# Mutating an antibody against an Nmd3 N-terminal domain protein

The target is the Nmd3 N-terminal domain-containing protein from a Candidatus Woesearchaeota archaeon.

Target sequence: MTLYANDQYFEAKLQLRPNNKEVLDFVYAQIENRNDCLIAKEEKLKTGIDLYLTSQKFTQILGRRLKKKFGGIMILSRSLYGVNRMTSKKVYRVTVLFRLEKKDI

Starting antibody Fv, numbered sequentially along each chain: VH: EVQLVESGGGLVQPGGSLRLSCAASGFTLSKYFMTWVRQAPGKGLEWVSVIYLLDTTFYADSVKGRFTISRHNSKNTLFLQMNSLRAEDTAVYYCARRVNNGGKQVWGQGTTVTVSS VL: DIQMTQSPSSLSASVGDRVTITCRASQSIDNLLNWYQQKPGKAPKLLIFAADNLATGAPSRFSGSGSGTDFTLTISSLQPEDFATYYCQQSTTSAPRTFGQGTKLEIK

Co-folded model of the target and the binder:
Amino acid sequence: MTLYANDQYFEAKLQLRPNNKEVLDFVYAQIENRNDCLIAKEEKLKTGIDLYLTSQKFTQILGRRLKKKFGGIMILSRSLYGVNRMTSKKVYRVTVLFRLEKKDI
Amino acid sequence: EVQLVESGGGLVQPGGSLRLSCAASGFTLSKYFMTWVRQAPGKGLEWVSVIYLLDTTFYADSVKGRFTISRHNSKNTLFLQMNSLRAEDTAVYYCARRVNNGGKQVWGQGTTVTVSS
Amino acid sequence: DIQMTQSPSSLSASVGDRVTITCRASQSIDNLLNWYQQKPGKAPKLLIFAADNLATGAPSRFSGSGSGTDFTLTISSLQPEDFATYYCQQSTTSAPRTFGQGTKLEIK
């Protein structure tokens, strides 16, 4: 068993802004404490980190937990990701943005 | 079979240095969170360090600035560089692979570090 | 940091007894608490995760309960192989993952 999805399948993107070690540690701990969410991909950016996760539901829960824990801003959106080659249906992904605001923390 | 084997422990004087190795077999080390946990003789478990999937690292306050966790992906090996060793660093050091459901954790057998004059 | 306090520090019991070990967190950790068993000379083994979930390979006589700040590990009928030290660990963050000080269980 691994933290990574075997086939890079994902359902959601979690965007963390900025790249903050305490926020990232919290996110990883939240994923580690369950068996129904894997990391398909990670991207390190100048502005933060993007995590591609295999659970839309948990990614939304995680966004709310981040806001509760750290304050800041959570934004939920849907985006067109592509078209399923076998079904020709449009595929949408949930994106959760968490932006840590500069507060006295 | 999935295994972790620590090595590099030994006797060292205060102020000295050691590098611990943790060789992984049966899995790709870089796809997991890897951690070091230590246990002083007759004492409880103490988390020491973790390295994340993008090589972000964290350390216990007691070792911060003195210990460095790292890994060499082509060797499938985790390292703990320990500098400025103190008597209170004397412990068995375990490496462990962390997983996201509490099951199938993998721990090494431990390697003993003794810091004594 | 979150402090984890276990009670009792040590305990003697007979085979067949029901044994209860408690763990208290200095602040709410929801259900994010693990229990480990460690036998002398061996690495720890995970028994319970997320407060009340039995880990793969752990005997069914072990159970966990609690949420918030107060947690319990129960052994329903103590066996000779359960002689060990038990640790709770909070997992609200990956760093630090704070352990309790341990509970040594001795079998009479």
């Amino acid at each position: 068993m691994t933290l990574y999805a075997n086939d890079q399948y994902f359902e959601a993107k979690l965007q963390l802004r900025p790249n903050n070690k305490e926020v990232l540690d919290f996110v990883y701990a939240q994923i580690e404490n369950r068996n129904d969410c894997l990391i398909a991909k990670e991207e390190k950016l100048k502005t933060g980190i993007d995590l591609y996760l295999t659970s839309q539901k948990f990614t939304q829960i995680l966004g709310r937990r981040l806001k509760k824990k750290f304050g800041g801003i959570m934004i939920l959106s849907r985006s067109l990701y592509g078209v399923n080659r076998m079904t020709s249906k449009k595929v949408y992904r949930v994106t959760v943005l968490f932006r840590l605001e500069k507060k006295d923390i | 079979e999935v295994q972790l084997v620590e090595s590099g422990g030994g006797l060292v004087q205060p102020g000295g240095s050691l590098r611990l190795s943790c060789a992984a077999s049966g899995f790709t080390l870089s796809k997991y969170f890897m951690t070091w946990v230590r246990q002083a003789p007759g004492k409880g478990l103490e988390w020491v360090s973790v390295i994340y999937l993008l090589d972000t690292t964290f350390y216990a306050d007691s070792v911060k600035g003195r210990f460095t966790i790292s890994r060499h992906n082509s060797k499938n090996t985790l390292f703990l560089q320990m500098n400025s060793l103190r008597a209170e660093d004397t412990a068995v050091y375990y490496c462990a692979r962390r997983v996201n459901n509490g099951g199938k954790q993998v721990w090494g057998q431990g390697t003993t570090v003794t810091v004594s004059s | 940091d979150i402090q984890m306090t276990q009670s009792p520090s040590s305990l003697s019991a007979s085979v067949g007894d029901r044994v209860t070990i408690t763990c208290r967190a200095s602040q709410s950790i929801d259900n994010l608490l693990n229990w480990y068993q460690q036998k002398p000379g061996k690495a720890p083994k995970l028994l319970i995760f997320a407060a009340d979930n039995l880990a793969t390979g752990a005997p069914s006589r072990f159970s966990g309960s609690g949420s918030g700040t107060d947690f319990t590990l129960t052994i329903s009928s103590l066996q000779p192989e359960d002689f060990a030290t038990y640790y709770c660990q909070q997992s609200t963050t990956s760093a630090p993952r704070t352990f309790g000080q341990g509970t040594k269980l001795e079998i009479k």

Nothing here is measured in the lab: all structures and effects on binding are computational predictions.

## Around target Y28, E32 and the N-terminus

Trial 1 makes three heavy chain mutations: Y to G at position 32, F to L at position 33, and R to F at position 98. Heavy Y32 rests against target T2, heavy F33 against target L3, Y28 and E32, and heavy R98 forms a salt bridge with target E32. The combination is predicted to be deleterious, so the starting design remains the incumbent, or best so far. The model cannot place the variant reliably. Losing the original rings and a positive charge could explain this, but the effects cannot be separated.

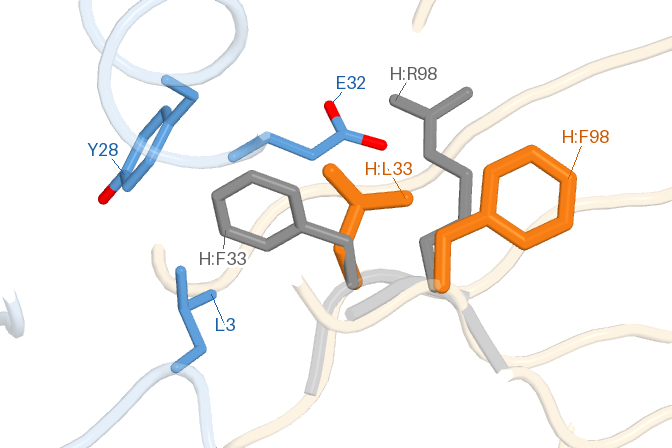
Heavy F33L and R98F near target L3, Y28 and E32, with old side chains in gray, new ones in orange and target residues in blue. Each close-up shows one of several predicted models, with close polar atoms joined by dashes; a bond that most other predictions lack is treated as absent in the text.

Trial 2 pairs F to V at heavy position 33, the ring beside target Y28, with R to N at light position 97, which also has a salt bridge to target E32. The variant is far less likely to bind, by the model. Its position on the target is uncertain. Valine covers less surface and asparagine has no charge, and either loss might be responsible.

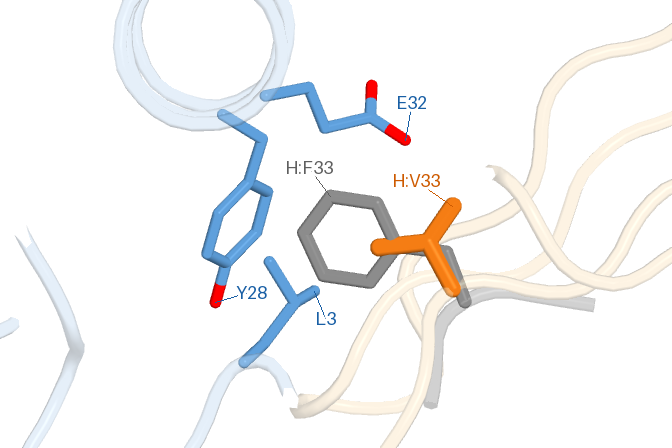
Heavy F33V, laid onto the earlier pose, with target L3, Y28 and E32.

Trial 3 changes K to S at heavy position 31, where the lysine lies against target Y4. The mutation is predicted to be neutral and is not kept. Serine only grazes that tyrosine, suggesting the contact contributes little.

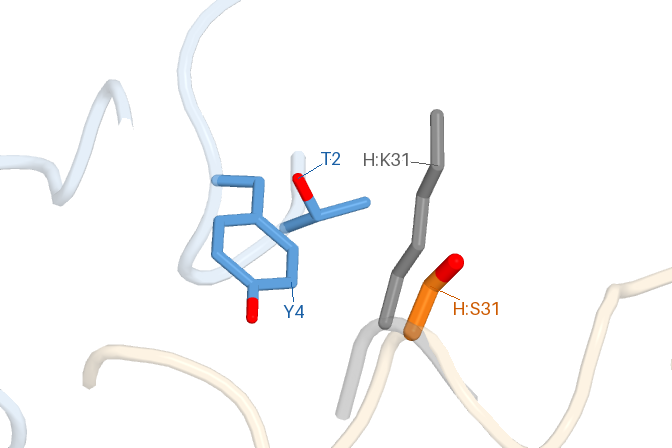
Heavy K31S beside target T2 and Y4.

Trial 4 tests the same neighbor of target Y4, with K to Q at heavy position 31. The predicted effect is again neutral, and the incumbent stays. Glutamine hardly reaches the tyrosine, and heavy Y52 loses its packing against target D25. Position 31 apparently needs neither lysine's charge nor its length.

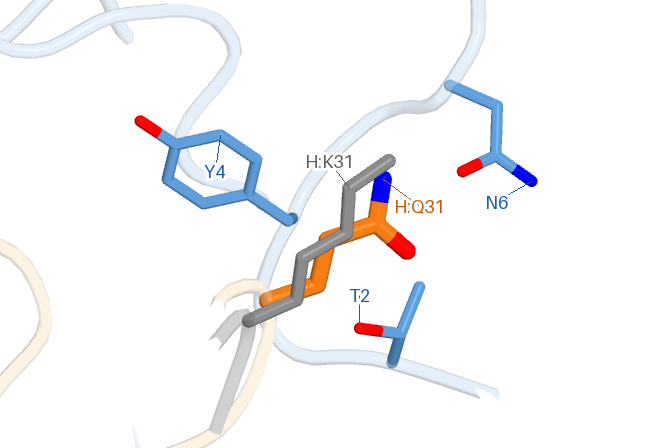
Heavy K31Q beside target T2, Y4 and N6.

## Along the target helix from K21 to E32

Trial 5 combines F to L at position 33, T to V at position 57, and F to I at position 58, all heavy. Heavy F33 meets target L3, Y28 and E32, the heavy T57 backbone hydrogen-bonds to target K21, and heavy F58 covers target K21 and D25. The set is predicted to be strongly deleterious and is discarded. No dependable complex emerges. Valine retains the backbone groups, so the lost rings are the likelier suspects.

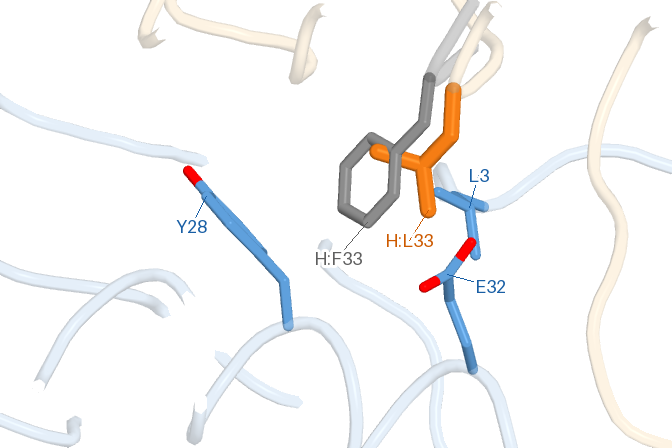
Heavy F33L, laid onto the earlier pose, with target L3, Y28 and E32.

Trial 6 introduces R to I at heavy position 98, N to M at heavy position 100, and S to K at light position 94. Both heavy residues touch target E32, with heavy N100 also hydrogen-bonding to the target C37 backbone, while the light S94 backbone bonds to target D25. By the model, this variant is much less likely to bind, and it is dropped. Its placement is unresolved. Greasy side chains may leave the target glutamate poorly compensated, though the new lysine could also interfere.

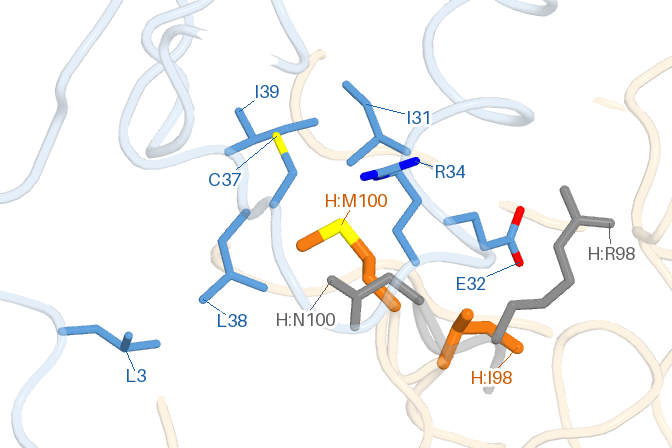
Heavy N100M and R98I near target L3, E32 and C37.

Trial 7 changes only F to L at heavy position 58, the ring over target K21 and D25. This is predicted to be strongly deleterious, and phenylalanine stays. The model no longer settles on a binding arrangement. Leucine is also hydrophobic, so the ring's broad, flat shape probably matters. A similar loss could account for trial 5.

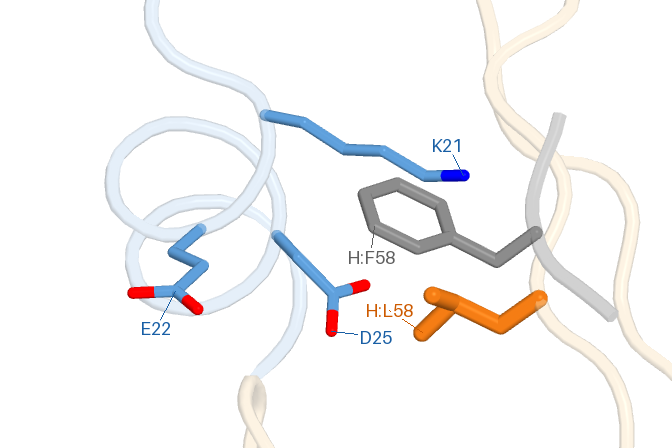
Heavy F58L beside target K21, E22 and D25.

## The heavy chain loops facing target L24, E42 and E32

Trial 8 makes T to Y at heavy position 56, which touches target K21 and L24. The prediction is neutral, so the incumbent holds. Tyrosine hydrogen-bonds to target N19 and leans on target L24 and I49, but gives up target K21. There seems to be room here for trading contacts without net gain.

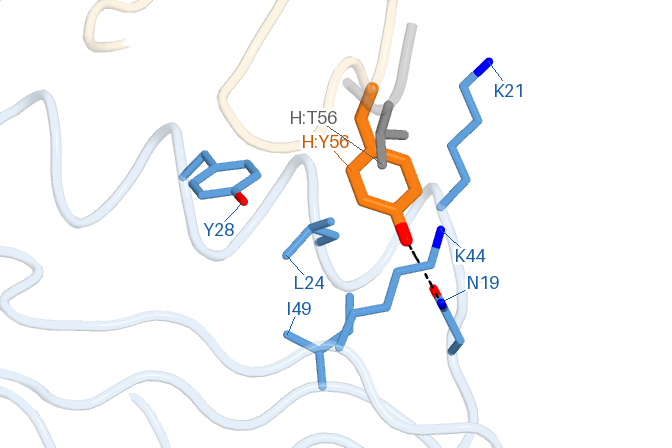
Heavy T56Y among target N19, K21, L24 and I49.

Trial 9 tries L to F at heavy position 54, which sits against target E42. The variant is about as likely to bind, by the model, and is set aside. Phenylalanine meets the same glutamate, so its extra bulk appears to find no new partner.

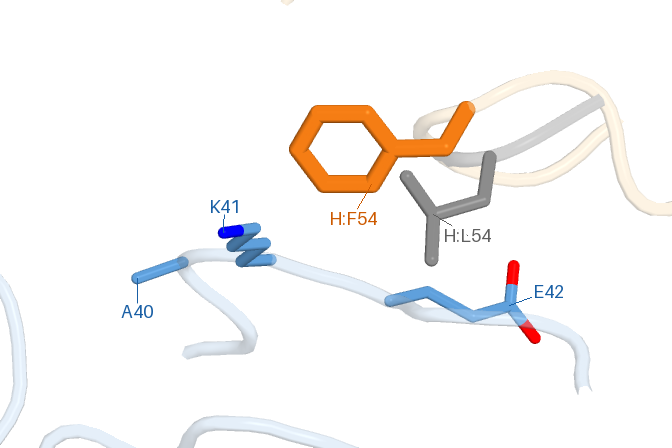
Heavy L54F near target A40, K41 and E42, with the old binder laid onto the new pose.

Trial 10 swaps R to K at heavy position 98, a salt bridge partner of target E32. The swap is predicted to be neutral, and arginine is retained. Lysine merely brushes target L3 and E32, so this particular bridge looks dispensable. Nearby positive charge may be enough, which the variants in trials 1 and 6 lack at this position.

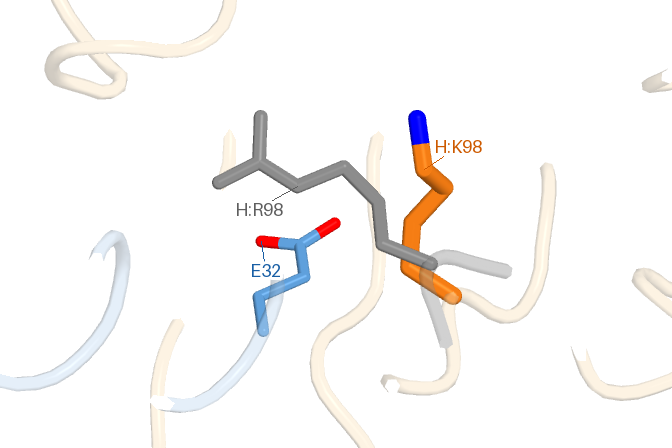
Heavy R98K beside target E32.

## Target N33 and the neighboring contacts

Trial 11 changes L to H at light position 32, where leucine rests on target N33. The mutation is predicted to be beneficial, and the variant becomes the incumbent. Histidine keeps that contact and adds a hydrogen bond to the asparagine, while heavy N100 gains one to the target R34 backbone. A flat ring with polar atoms plausibly suits an amide better than leucine does.

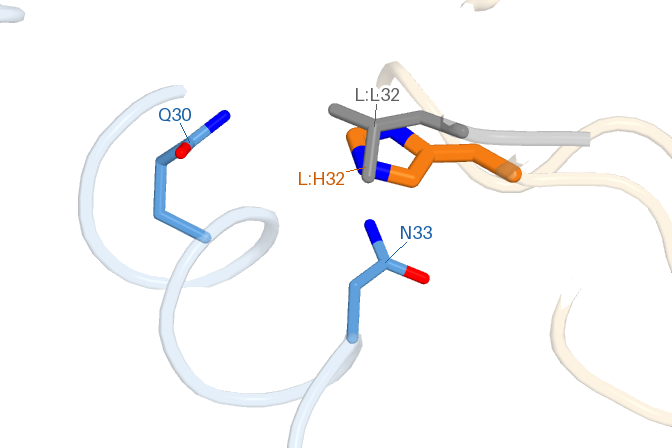
Light L32H beside target Q30 and N33.

Trial 12 brings together N to I at heavy position 100, S to D at light position 91, and S to T at light position 94. In the incumbent, heavy N100 touches target L3 and E32 and bonds to the target R34 backbone. Light S91 hydrogen-bonds to target N33, and light S94 contacts target D25, A29 and E32. The predicted result is strongly deleterious, and none is kept. The variant cannot be positioned with confidence. Disrupted hydrogen bonds or a new negative charge near target E32 could be the cause.

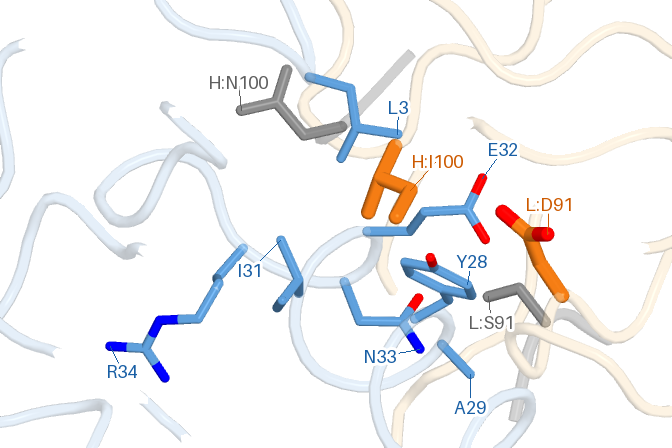
Heavy N100I and light S91D, laid onto the earlier pose, near target E32, N33 and R34.

Trial 13 makes F to Y at heavy position 58, over target K21 and D25. The variant is less likely to bind, by the model, so the incumbent stands. Tyrosine preserves both contacts and adds a hydrogen bond to the target K21 backbone. The contacts do not explain the decline.

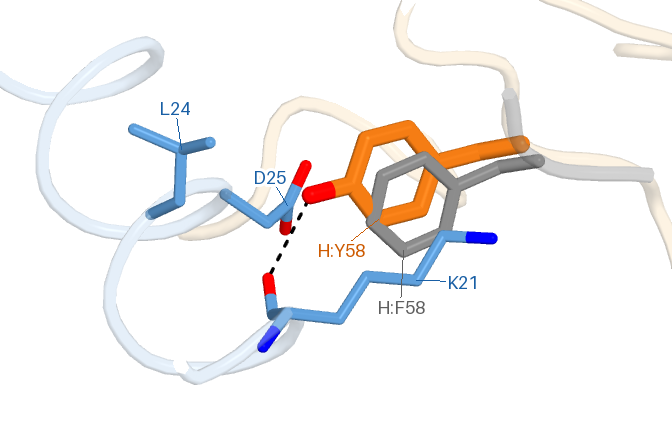
Heavy F58Y beside target K21, L24 and D25.

Trial 14 couples Y to T at heavy position 52 with T to R at light position 93. Heavy Y52 hydrogen-bonds to target D25 and lies against target Y28, while light T93 skims target D25 and A29. The pair is predicted to be strongly deleterious and is rejected. The model finds no trustworthy arrangement. Threonine may be too short to replace the tyrosine, or arginine may crowd the helix.

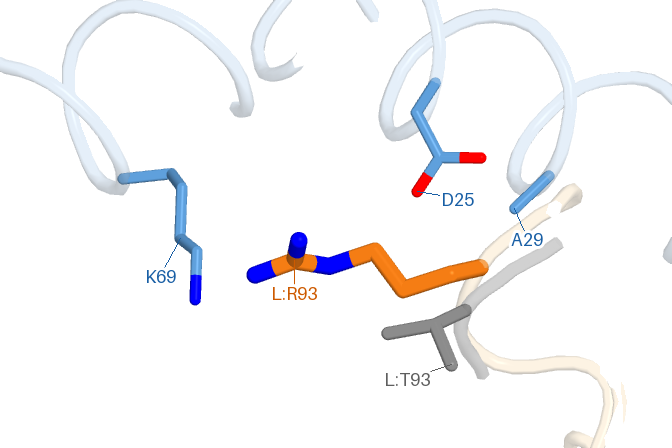
Light T93R near target D25, A29 and K69.

## From the target helix into the N35 loop

Trial 15 changes N to R at heavy position 100, which touches target L3, E32 and the R34 backbone. This is predicted to be deleterious, and asparagine remains. Arginine spreads across target M1, L3, E32, N35 and L38, and bonds to the target N35 backbone instead. Confining such a long, charged side chain may cost more than the added contacts return.

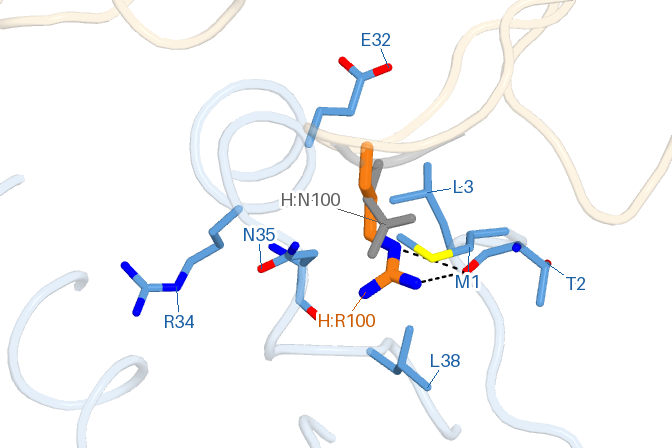
Heavy N100R among target M1, L3, E32, N35 and L38.

Trial 16 makes two light chain mutations, H to F at position 32 and A to S at position 95. Light H32 touches and hydrogen-bonds to target N33, and the light A95 backbone bonds to target D25. This variant is more likely to bind, by the model, and takes over as incumbent. Phenylalanine covers target Q30 and N33, while the serine has only faint contact with target D25. Light N31 gains a hydrogen bond to target N33, as light S91 loses its bonds there and heavy N100 loses its bond to target R34. Ring shape may matter more than polarity at light position 32, although neither mutation is tested alone.

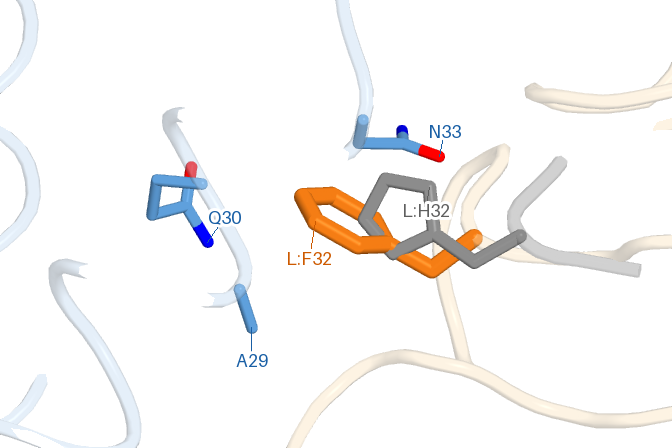
Light H32F beside target A29, Q30 and N33.

Trial 17 combines F to Y at heavy position 58, V to R at heavy position 99, and T to S at light position 93. Heavy F58 covers target K21 and D25, heavy V99 just reaches target E32, and light T93 rests on target D25. Together they are predicted to be beneficial, and all three enter the incumbent.

The tyrosine keeps its packing and bonds to the backbone of target K21 and D25. The arginine hydrogen-bonds to the target E32 backbone and to target N35, while the serine grazes target D25 and A29. Elsewhere, heavy F33 picks up target I39, and heavy Y52 loses its packing against target D25. The arginine's reach is a plausible source of the gain, especially as the tyrosine alone is predicted to be deleterious in trial 13, but no variant isolates it.

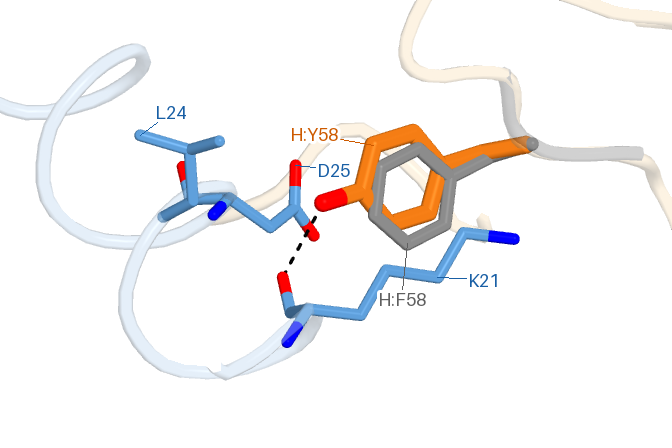
Heavy F58Y beside target K21, L24 and D25.

## The whole interface

The best design comes from trial 17 and carries heavy Y58 and R99 with light F32, S93 and S95. By the model, it is far more likely to bind than the starting design, and its interface is predicted with confidence.

Final sequence: VH: EVQLVESGGGLVQPGGSLRLSCAASGFTLSKYFMTWVRQAPGKGLEWVSVIYLLDTTYYADSVKGRFTISRHNSKNTLFLQMNSLRAEDTAVYYCARRRNNGGKQVWGQGTTVTVSS VL: DIQMTQSPSSLSASVGDRVTITCRASQSIDNFLNWYQQKPGKAPKLLIFAADNLATGAPSRFSGSGSGTDFTLTISSLQPEDFATYYCQQSTSSSPRTFGQGTKLEIK

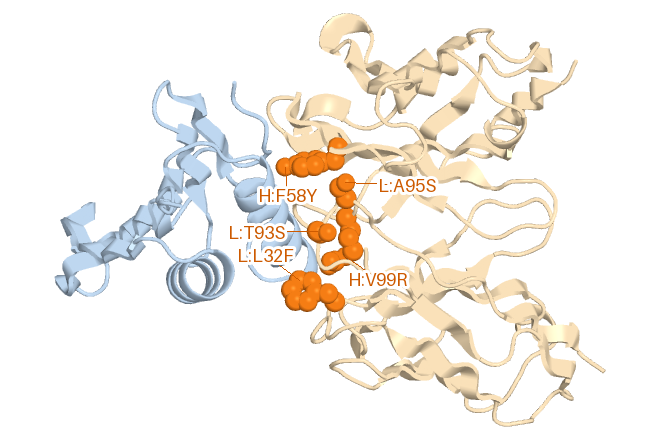
The final complex, with the target in pale blue, the binder in pale orange and side chains that differ from the start as orange spheres.

The predictions favor aromatic side chains along the target helix. The clearest case is heavy position 58, over target K21 and D25. Heavy F33 and Y52, against target Y28, also look worth preserving, though they are changed only in combinations. Light position 32 favors a ring against target N33.

Around target E32, the model favors positive charge from light R97 and an arginine or lysine at heavy position 98. The best design adds heavy R99, reaching toward target N35. Heavy positions 31, 54 and 56 tolerate the replacements tried, without predicted gain.

The predictions argue against leucine at heavy position 58 and arginine at heavy position 100, and against combinations that remove the helix-facing rings or strip polar groups from around target E32. Extra contacts alone do not ensure a better predicted binder.